Scientist: The target is a C40 family peptidase: MERFIGIPYVPHGRGYDGADCWGVLYLYYRDILGILVPTYVAEMEVRRFDRRDIGPLMRAERDRDWVQVETPAIGDCVLMRAGRHDSHVGVFLGGGRMLHSEGPHPSQIERMADVRWRDRITGFYRTIHVDSPKRDAPDHRAERDGGRLSAPLSSS

The starting nanobody, numbered sequentially along its chain, is: EVQLVESGGGLVQPGRSLTLSCAASGFTVDSTLMGWYRQAPGKQRELVAAIQRRYIEYADSVKGRFTISRDNAKNSIYLQMNSLRPEDTALYYCARGSGEGGSLSDWVWGQGTQVTVSS

Backbone model:
Amino acid sequence: MERFIGIPYVPHGRGYDGADCWGVLYLYYRDILGILVPTYVAEMEVRRFDRRDIGPLMRAERDRDWVQVETPAIGDCVLMRAGRHDSHVGVFLGGGRMLHSEGPHPSQIERMADVRWRDRITGFYRTIHVDSPKRDAPDHRAERDGGRLSAPLSSS
Amino acid sequence: EVQLVESGGGLVQPGRSLTLSCAASGFTVDSTLMGWYRQAPGKQRELVAAIQRRYIEYADSVKGRFTISRDNAKNSIYLQMNSLRPEDTALYYCARGSGEGGSLSDWVWGQGTQVTVSS
Repeated sequence: MERFIGIPYVPHGRGYDGADCWGVLYLYYRDILGILVPTYVAEMEVRRFDRRDIGPLMRAERDRDWVQVETPAIGDCVLMRAGRHDSHVGVFLGGGRMLHSEGPHPSQIERMADVRWRDRITGFYRTIHVDSPKRDAPDHRAERDGGRLSAPLSSS
Repeated sequence: EVQLVESGGGLVQPGRSLTLSCAASGFTVDSTLMGWYRQAPGKQRELVAAIQRRYIEYADSVKGRFTISRDNAKNSIYLQMNSLRPEDTALYYCARGSGEGGSLSDWVWGQGTQVTVSS
């Protein structure tokens, strides 16, 4: 975890020498969870979308790469509004805390219940592509059978 | 037991091509995060390419020159390296990413295969 605190904020960064909000999530997913997610660098660098907008990108994942969940578990994505672009993300760490990086600030762990974040949270999302044979943690599969978890991503 | 065995390294001239192979046992590669990492002398180990299901990512330094692929029937991944440069010289490791928690040594690494690009 110490590797994930203090990563410098770099727009479109996807490394430990610099990352943005999605970059921090990408590194955590790859290096902690063993899950490769898209970097979205090309999509975020398109001329007309010079600001990050992650919500539509998550919904544009084919069908069910992400399932909205009502109660987050450790590792779930916390989706938040961010100014004109309604996409900021963090990683839920349990105990009401999230790992995130909102520019220009380096990555840090913050409380989701703080008024700065609480009203900006628009949902929690879990990837369904956790198929390691070594992993005997059926919570992802069991939660897929829950009502909201079996539906397509996002009610929007 | 989980094992990763790399092969295909060697000495090649700049501009030439080389294919690395990694045979996996003890798990299936089809949905598991797999990757190639490299470490040059005096440098930190760095990601070269990663693959999981339909997603593929490359380090910027190798985009357009290297291609990762997966053969589920042979339970193997490959790295096709084209237009090799002296700075690609390194020990190349096959790796399986952590499946949970990410504490101590959750990654599985092969022994590595040496790639040397030299005139």

Colleague: Every structure here, and every gain, loss or unchanged result, is a computational estimate rather than a measurement.

Scientist: What would you expect the binder substitutions Arg53→Asn and Trp107→Arg to do to binding?

Colleague: Probably weaken it. In the starting design, our reference, CDR2's Arg53 lies against target His129 and forms a salt bridge with Asp131, while CDR3's Trp107 rests on target Asp31 and hydrogen-bonds to its backbone. The variant has no reliable pose, so its contacts are unknown and neither substitution can be singled out.

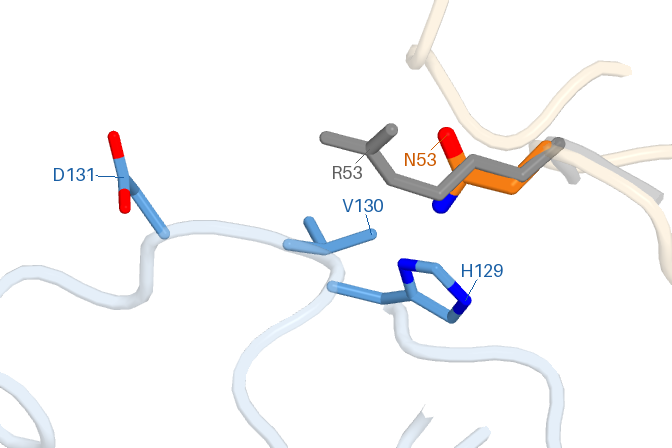
Arg53→Asn near target His129, Val130 and Asp131, with the old side chain gray, the new one orange and target residues blue. Throughout, dashed lines are the polar contacts of just the one model drawn; the description keeps to bonds found in a majority of the models.

Scientist: Do Gln52→Trp and Glu100→Asn reduce binding?

Colleague: Yes, they are predicted to. Gln52 in CDR2 hydrogen-bonds to the backbone of target Gly34 and Leu36, whereas Glu100 in CDR3 only grazes the target. A bulky tryptophan may not fit where the slim amide does, though the variant cannot be placed with confidence.

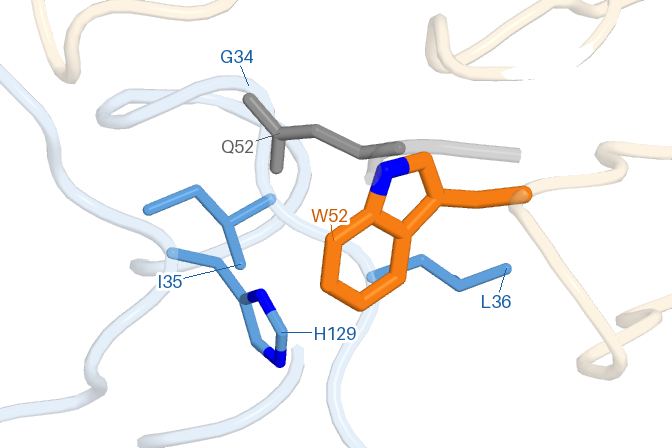
Gln52→Trp near target Gly34, Ile35 and Leu36.

Scientist: How would you categorise Gln52→Trp with Arg54→Trp: affinity-enhancing, reducing or neutral?

Colleague: Affinity-reducing, as modelled. Besides replacing Gln52, this removes the charge behind Arg54's salt bridge to target Asp65. Either could hurt, and no dependable pose emerges.

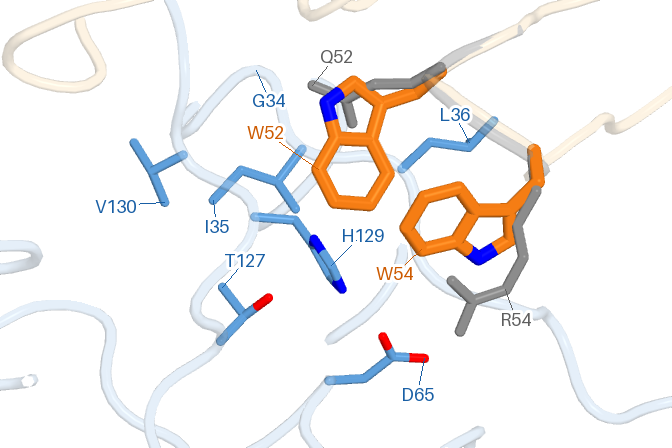
Arg54→Trp and Gln52→Trp, laid onto the reference pose, near target Gly34, Leu36 and Asp65.

Scientist: Could Ile56→Leu boost binding?

Colleague: No, predicted binding falls. Ile56 in CDR2 only brushes target Leu36, and the variant's placement is uncertain, so the contacts don't explain this.

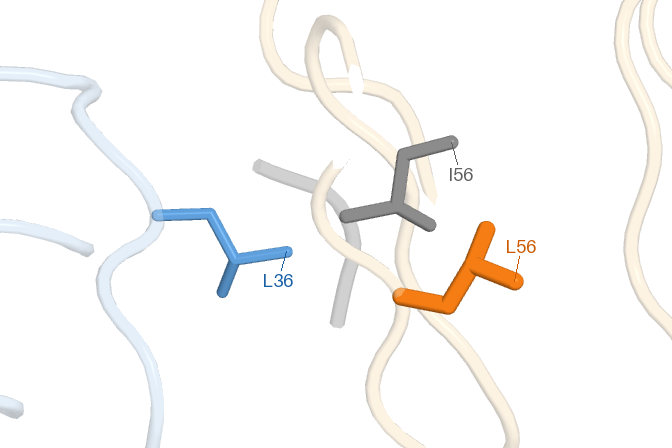
Ile56→Leu beside target Leu36.

Scientist: Could Ser98→Leu and Trp107→Gln weaken the interaction?

Colleague: Yes, that is the prediction. In CDR3, Ser98 and Trp107 hydrogen-bond to the target backbone at Ile32 and Asp31, respectively. Leucine swaps a hydroxyl for bulk and glutamine lacks the broad ring, but without a trustworthy pose these are only possible causes.

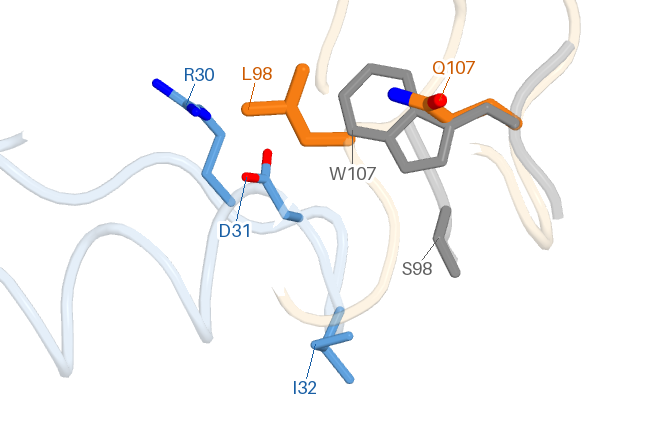
Ser98→Leu and Trp107→Gln, laid onto the reference pose, near target Arg30, Asp31 and Ile32.

Scientist: What should Ser98→Val and Glu100→Val do, if anything?

Colleague: They are expected to weaken binding. Valine's side chain cannot reproduce Ser98's hydrogen bond to target Ile32, which may matter, although the new contacts are unresolved.

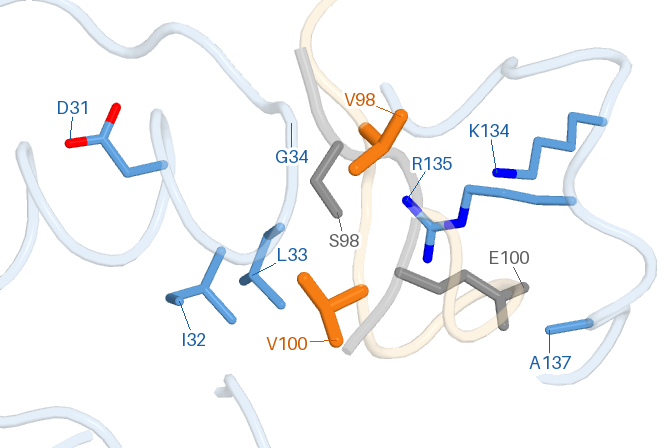
Glu100→Val and Ser98→Val, laid onto the reference pose, near target Ile32, Leu33 and Arg135.

Scientist: Do Gly99→Tyr and Gly102→Asn reduce binding?

Colleague: Yes, computed binding drops. These CDR3 glycines just skim target Leu33 and Ile32. Added side chains might restrict the loop's shape, but there is no convincing pose to confirm that. The starting design is still the reference.

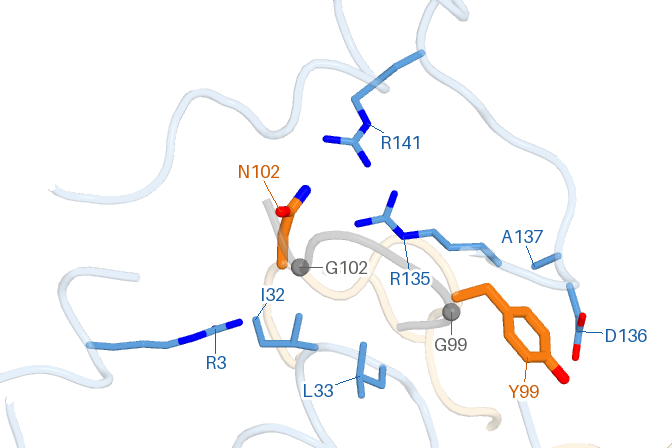
Gly102→Asn and Gly99→Tyr near target Ile32, Leu33 and Arg135.

Scientist: Which category fits Glu57→Asp with Glu100→Tyr?

Colleague: Strongly affinity-enhancing in the predictions, making this the new reference. In CDR2, Glu57 lies against target Tyr26, Leu36 and Thr39; the shorter Asp57 hydrogen-bonds to Tyr26 and forms a salt bridge with Arg30. Where Glu100 hardly engages, Tyr100 packs against target Ile35, Gly75, Asp76, Arg126 and Arg135, hydrogen-bonding to Asp76 and Arg126. A ring with a polar tip seems to suit that mixed surface.

The pose also shifts: binder Ser98 gains hydrogen bonds to target Leu33, while binder Gln52 loses its bond to Gly34. Neither substitution can take sole credit.

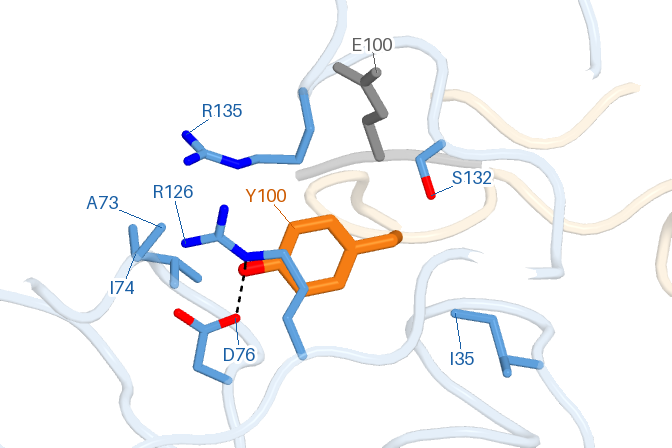
Glu100→Tyr, with the old binder laid onto the new pose, near target Ile35, Asp76 and Arg126.

Scientist: Could Leu33→Met in the binder's CDR1 boost binding?

Colleague: Yes, it is predicted to, and it becomes the reference. Both side chains contact target Gly34, Ile35 and Leu36, but the pose adjusts and binder Ala50 regains contact with Leu36. Flexible, unbranched methionine may fit this stretch more comfortably.

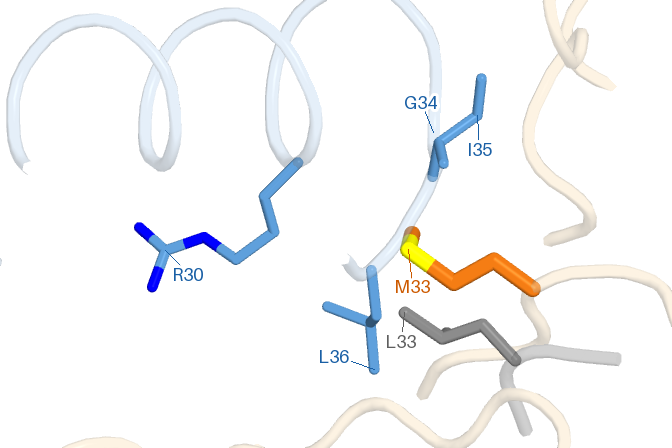
Leu33→Met near target Gly34, Ile35 and Leu36.

Scientist: Could Met33→Leu with Tyr55→Asn weaken the interaction?

Colleague: Yes, the modelled loss is large. Binder Leu33 keeps the same neighbours but reverses the previous substitution. Tyr55 in CDR2 covers target Leu36 and Pro38 and hydrogen-bonds to Asp65. Asn55 bonds to Leu36's backbone but reaches neither of the others, which plausibly adds to the cost.

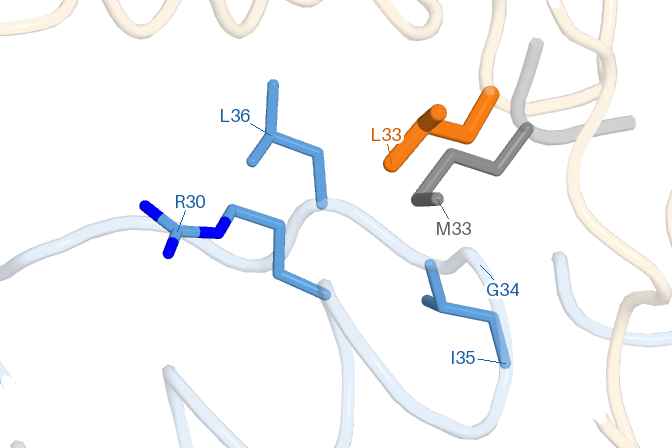
Met33→Leu near target Gly34, Ile35 and Leu36.

Scientist: What would you expect from Tyr55→Ile and Trp107→Arg?

Colleague: Much weaker predicted binding. Ile55 contacts target Leu36, Val37 and Pro38 but has no hydroxyl for Asp65. The reference's Trp107 spreads over target Ile32, Leu33 and Gly34; arginine gives up that packing and bonds to the backbone of Arg30 and Asp31. The new contacts apparently cannot replace what the aromatics provide.

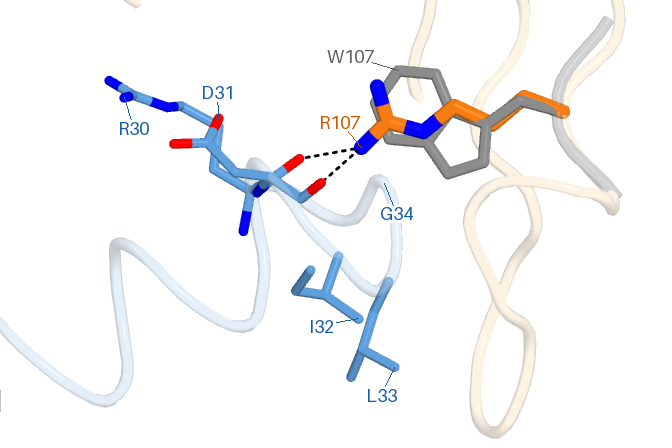
Trp107→Arg along target Arg30 through Gly34.

Scientist: Do Gly99→Ile and Gly101→Val reduce binding?

Colleague: No, predicted binding holds, and the reference stays. Ile99 loses glycine's backbone hydrogen bond to target Leu33, while Val101 brings a previously unengaged position against target Leu33, Gly75 and Arg126. The loss and gain may cancel.

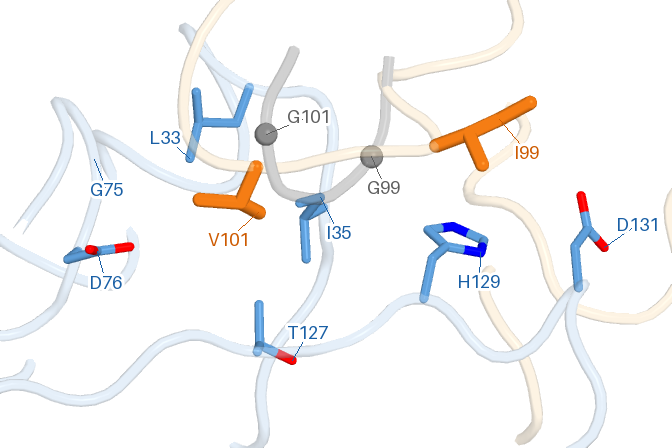
Gly101→Val and Gly99→Ile, with the old binder laid onto the new pose, near target Leu33, Gly75 and His129.

Scientist: How would you classify Thr32→Tyr with Ser98→Ala?

Colleague: As affinity-enhancing by prediction, so both enter the reference. Thr32 in CDR1 has no stable contact, and tyrosine only grazes target Pro133. Ala98 loses serine's side-chain hydrogen bond to target Leu33 but keeps the backbone one, so that hydroxyl looks dispensable here. As the pose shifts, binder Arg53 gains a hydrogen bond to His129, and Tyr100 settles against target Asp76 and Val130. The benefit may be indirect, and could come from either substitution.

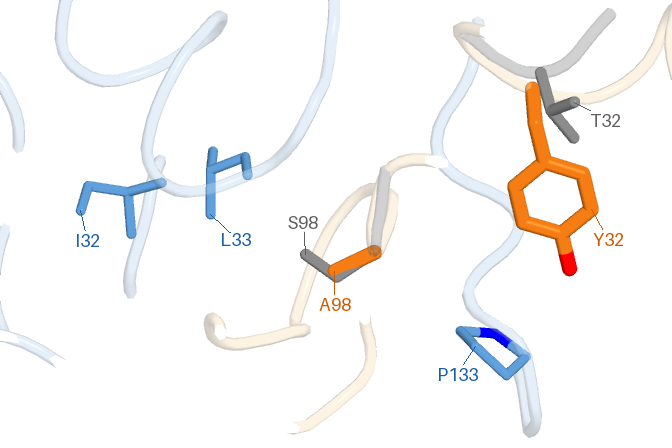
Ser98→Ala and Thr32→Tyr, with the old binder laid onto the new pose, near target Ile32, Leu33 and Pro133.

Scientist: Could Met33→Leu and Tyr55→Asn boost binding in this new reference?

Colleague: No, they are expected to reduce it. Asn55 again gives up target Pro38 and Asp65, and binder Ala50 leaves target Leu36. The pair is unfavorable in both backgrounds, though less severely here.

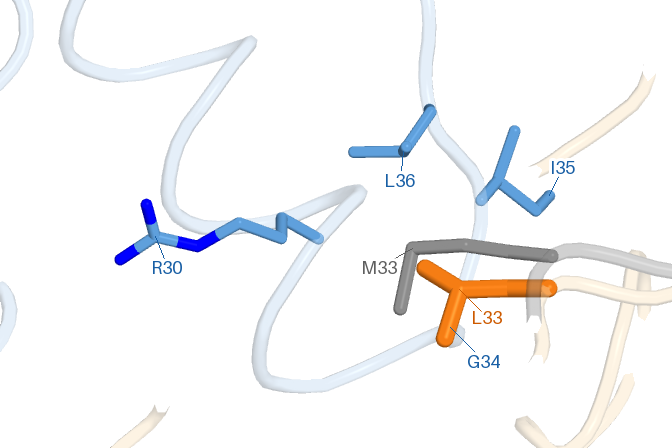
Met33→Leu near target Arg30, Gly34, Ile35 and Leu36.

Scientist: Could Ile56→Arg weaken the interaction?

Colleague: Unlikely; modelled binding stays similar, and the reference is unchanged. Both residues merely brush target Leu36, which may be why a charge is tolerated.

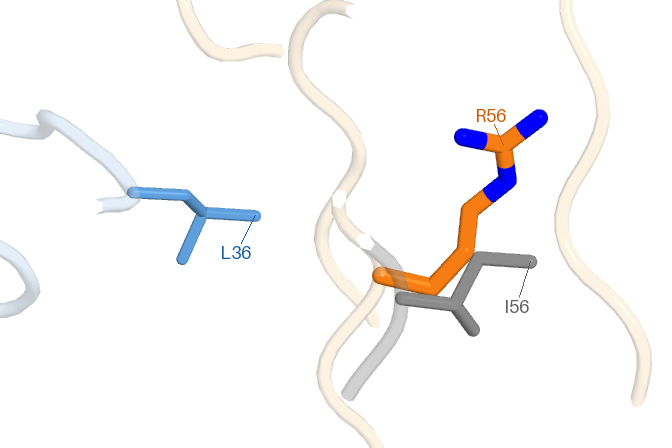
Ile56→Arg beside target Leu36.

Scientist: What would Gly99→Ser do?

Colleague: It is predicted to weaken binding. Gly99's backbone hydrogen bond to target Leu33 disappears, and serine finds no lasting contact. This single substitution suggests that glycine permits the backbone shape the bond needs.

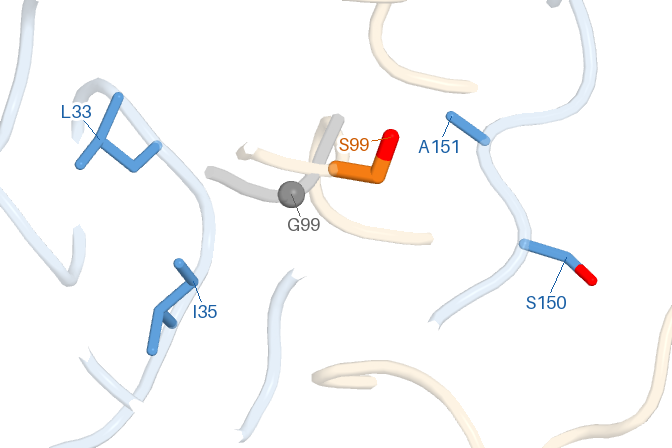
Gly99→Ser near target Leu33 and Ile35.

Scientist: Do Gly99→Asp and Leu104→Asp reduce binding?

Colleague: Yes, according to the predictions. The same backbone bond goes, along with CDR3 Leu104's hydrophobic contact with target Ile32, and neither aspartate finds a steady partner. Binder Tyr100 also loses its hydrogen bond to Arg126, suggesting a wider disturbance of the loop.

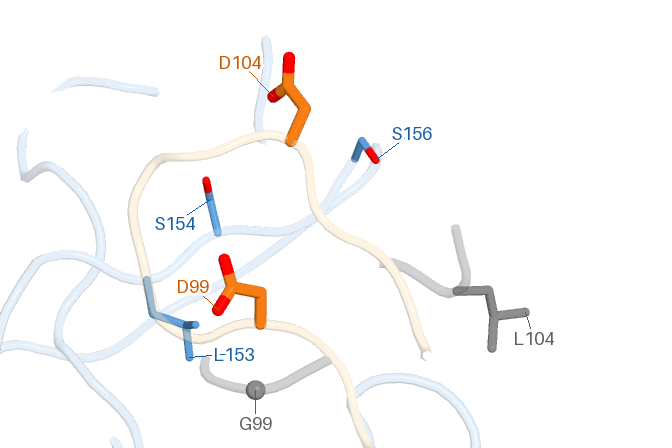
Gly99→Asp and Leu104→Asp, with the old binder laid onto the new pose, near target Leu153, Ser154 and Ser156.

Scientist: Is Tyr32→Ile with Ile56→Met affinity-enhancing, reducing or neutral?

Colleague: Affinity-neutral, as computed, so neither is kept. Binder Ile32 loses a glancing contact with target Pro133, and Met56 skims target Leu36 as isoleucine does. Both positions seem peripheral in this pose.

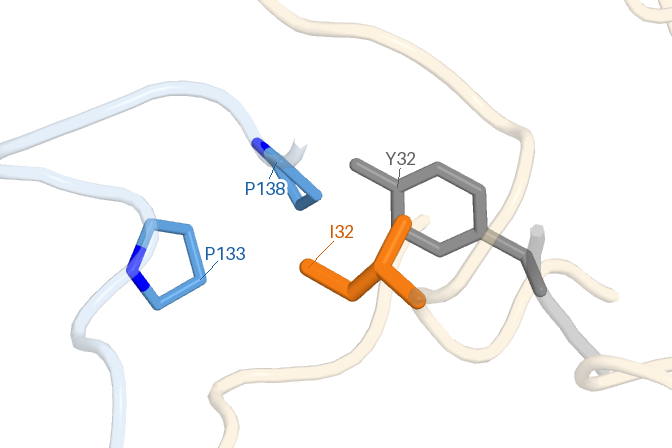
Tyr32→Ile near target Pro133 and Pro138.

Scientist: Which design is best overall?

Colleague: The one carrying Thr32→Tyr, Leu33→Met, Glu57→Asp, Ser98→Ala and Glu100→Tyr. It ranks far above the start, with a confidently predicted interface.

Its sequence is: EVQLVESGGGLVQPGRSLTLSCAASGFTVDSYMMGWYRQAPGKQRELVAAIQRRYIDYADSVKGRFTISRDNAKNSIYLQMNSLRPEDTALYYCARGAGYGGSLSDWVWGQGTQVTVSS

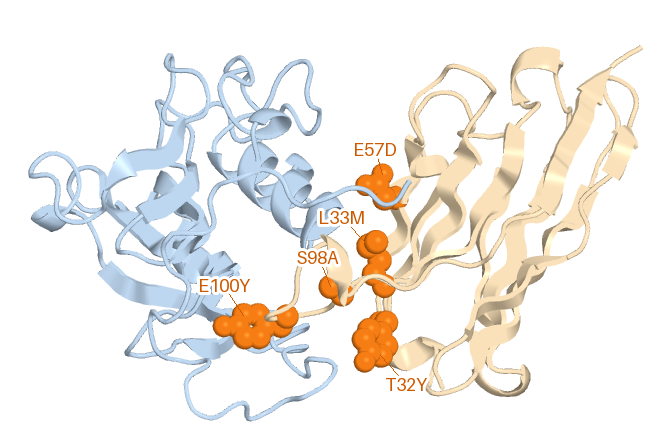
The final complex, with the target pale blue, the binder pale orange and side chains that differ from the start as orange spheres.

Scientist: What does this target want from a binder?

Colleague: The predictions favor covering target Asp31 through Pro38 with packing and backbone hydrogen bonds, flanked by polar anchors. In CDR3, that means a small residue at 98 and glycine at 99 to pair with target Leu33's backbone, tyrosine at 100 for target Asp76 and Arg126, and hydrophobic Leu104 and Trp107 around target Ile32.

In CDR1 and CDR2, they favor flexible Met33 and the Gln52 amide along target Leu36, and Tyr55 spanning target Pro38 and Asp65. Positive Arg53 and Arg54 also meet Asp65, while short, acidic Asp57 meets target Tyr26 and Arg30.

They disfavor variants that put bulk at binder positions 52 or 98, remove the aromatics at 55 or 107, or replace Gly99 without a compensating contact. Most of these preferences rest on paired substitutions; those for Met33 and Gly99 have support from single ones.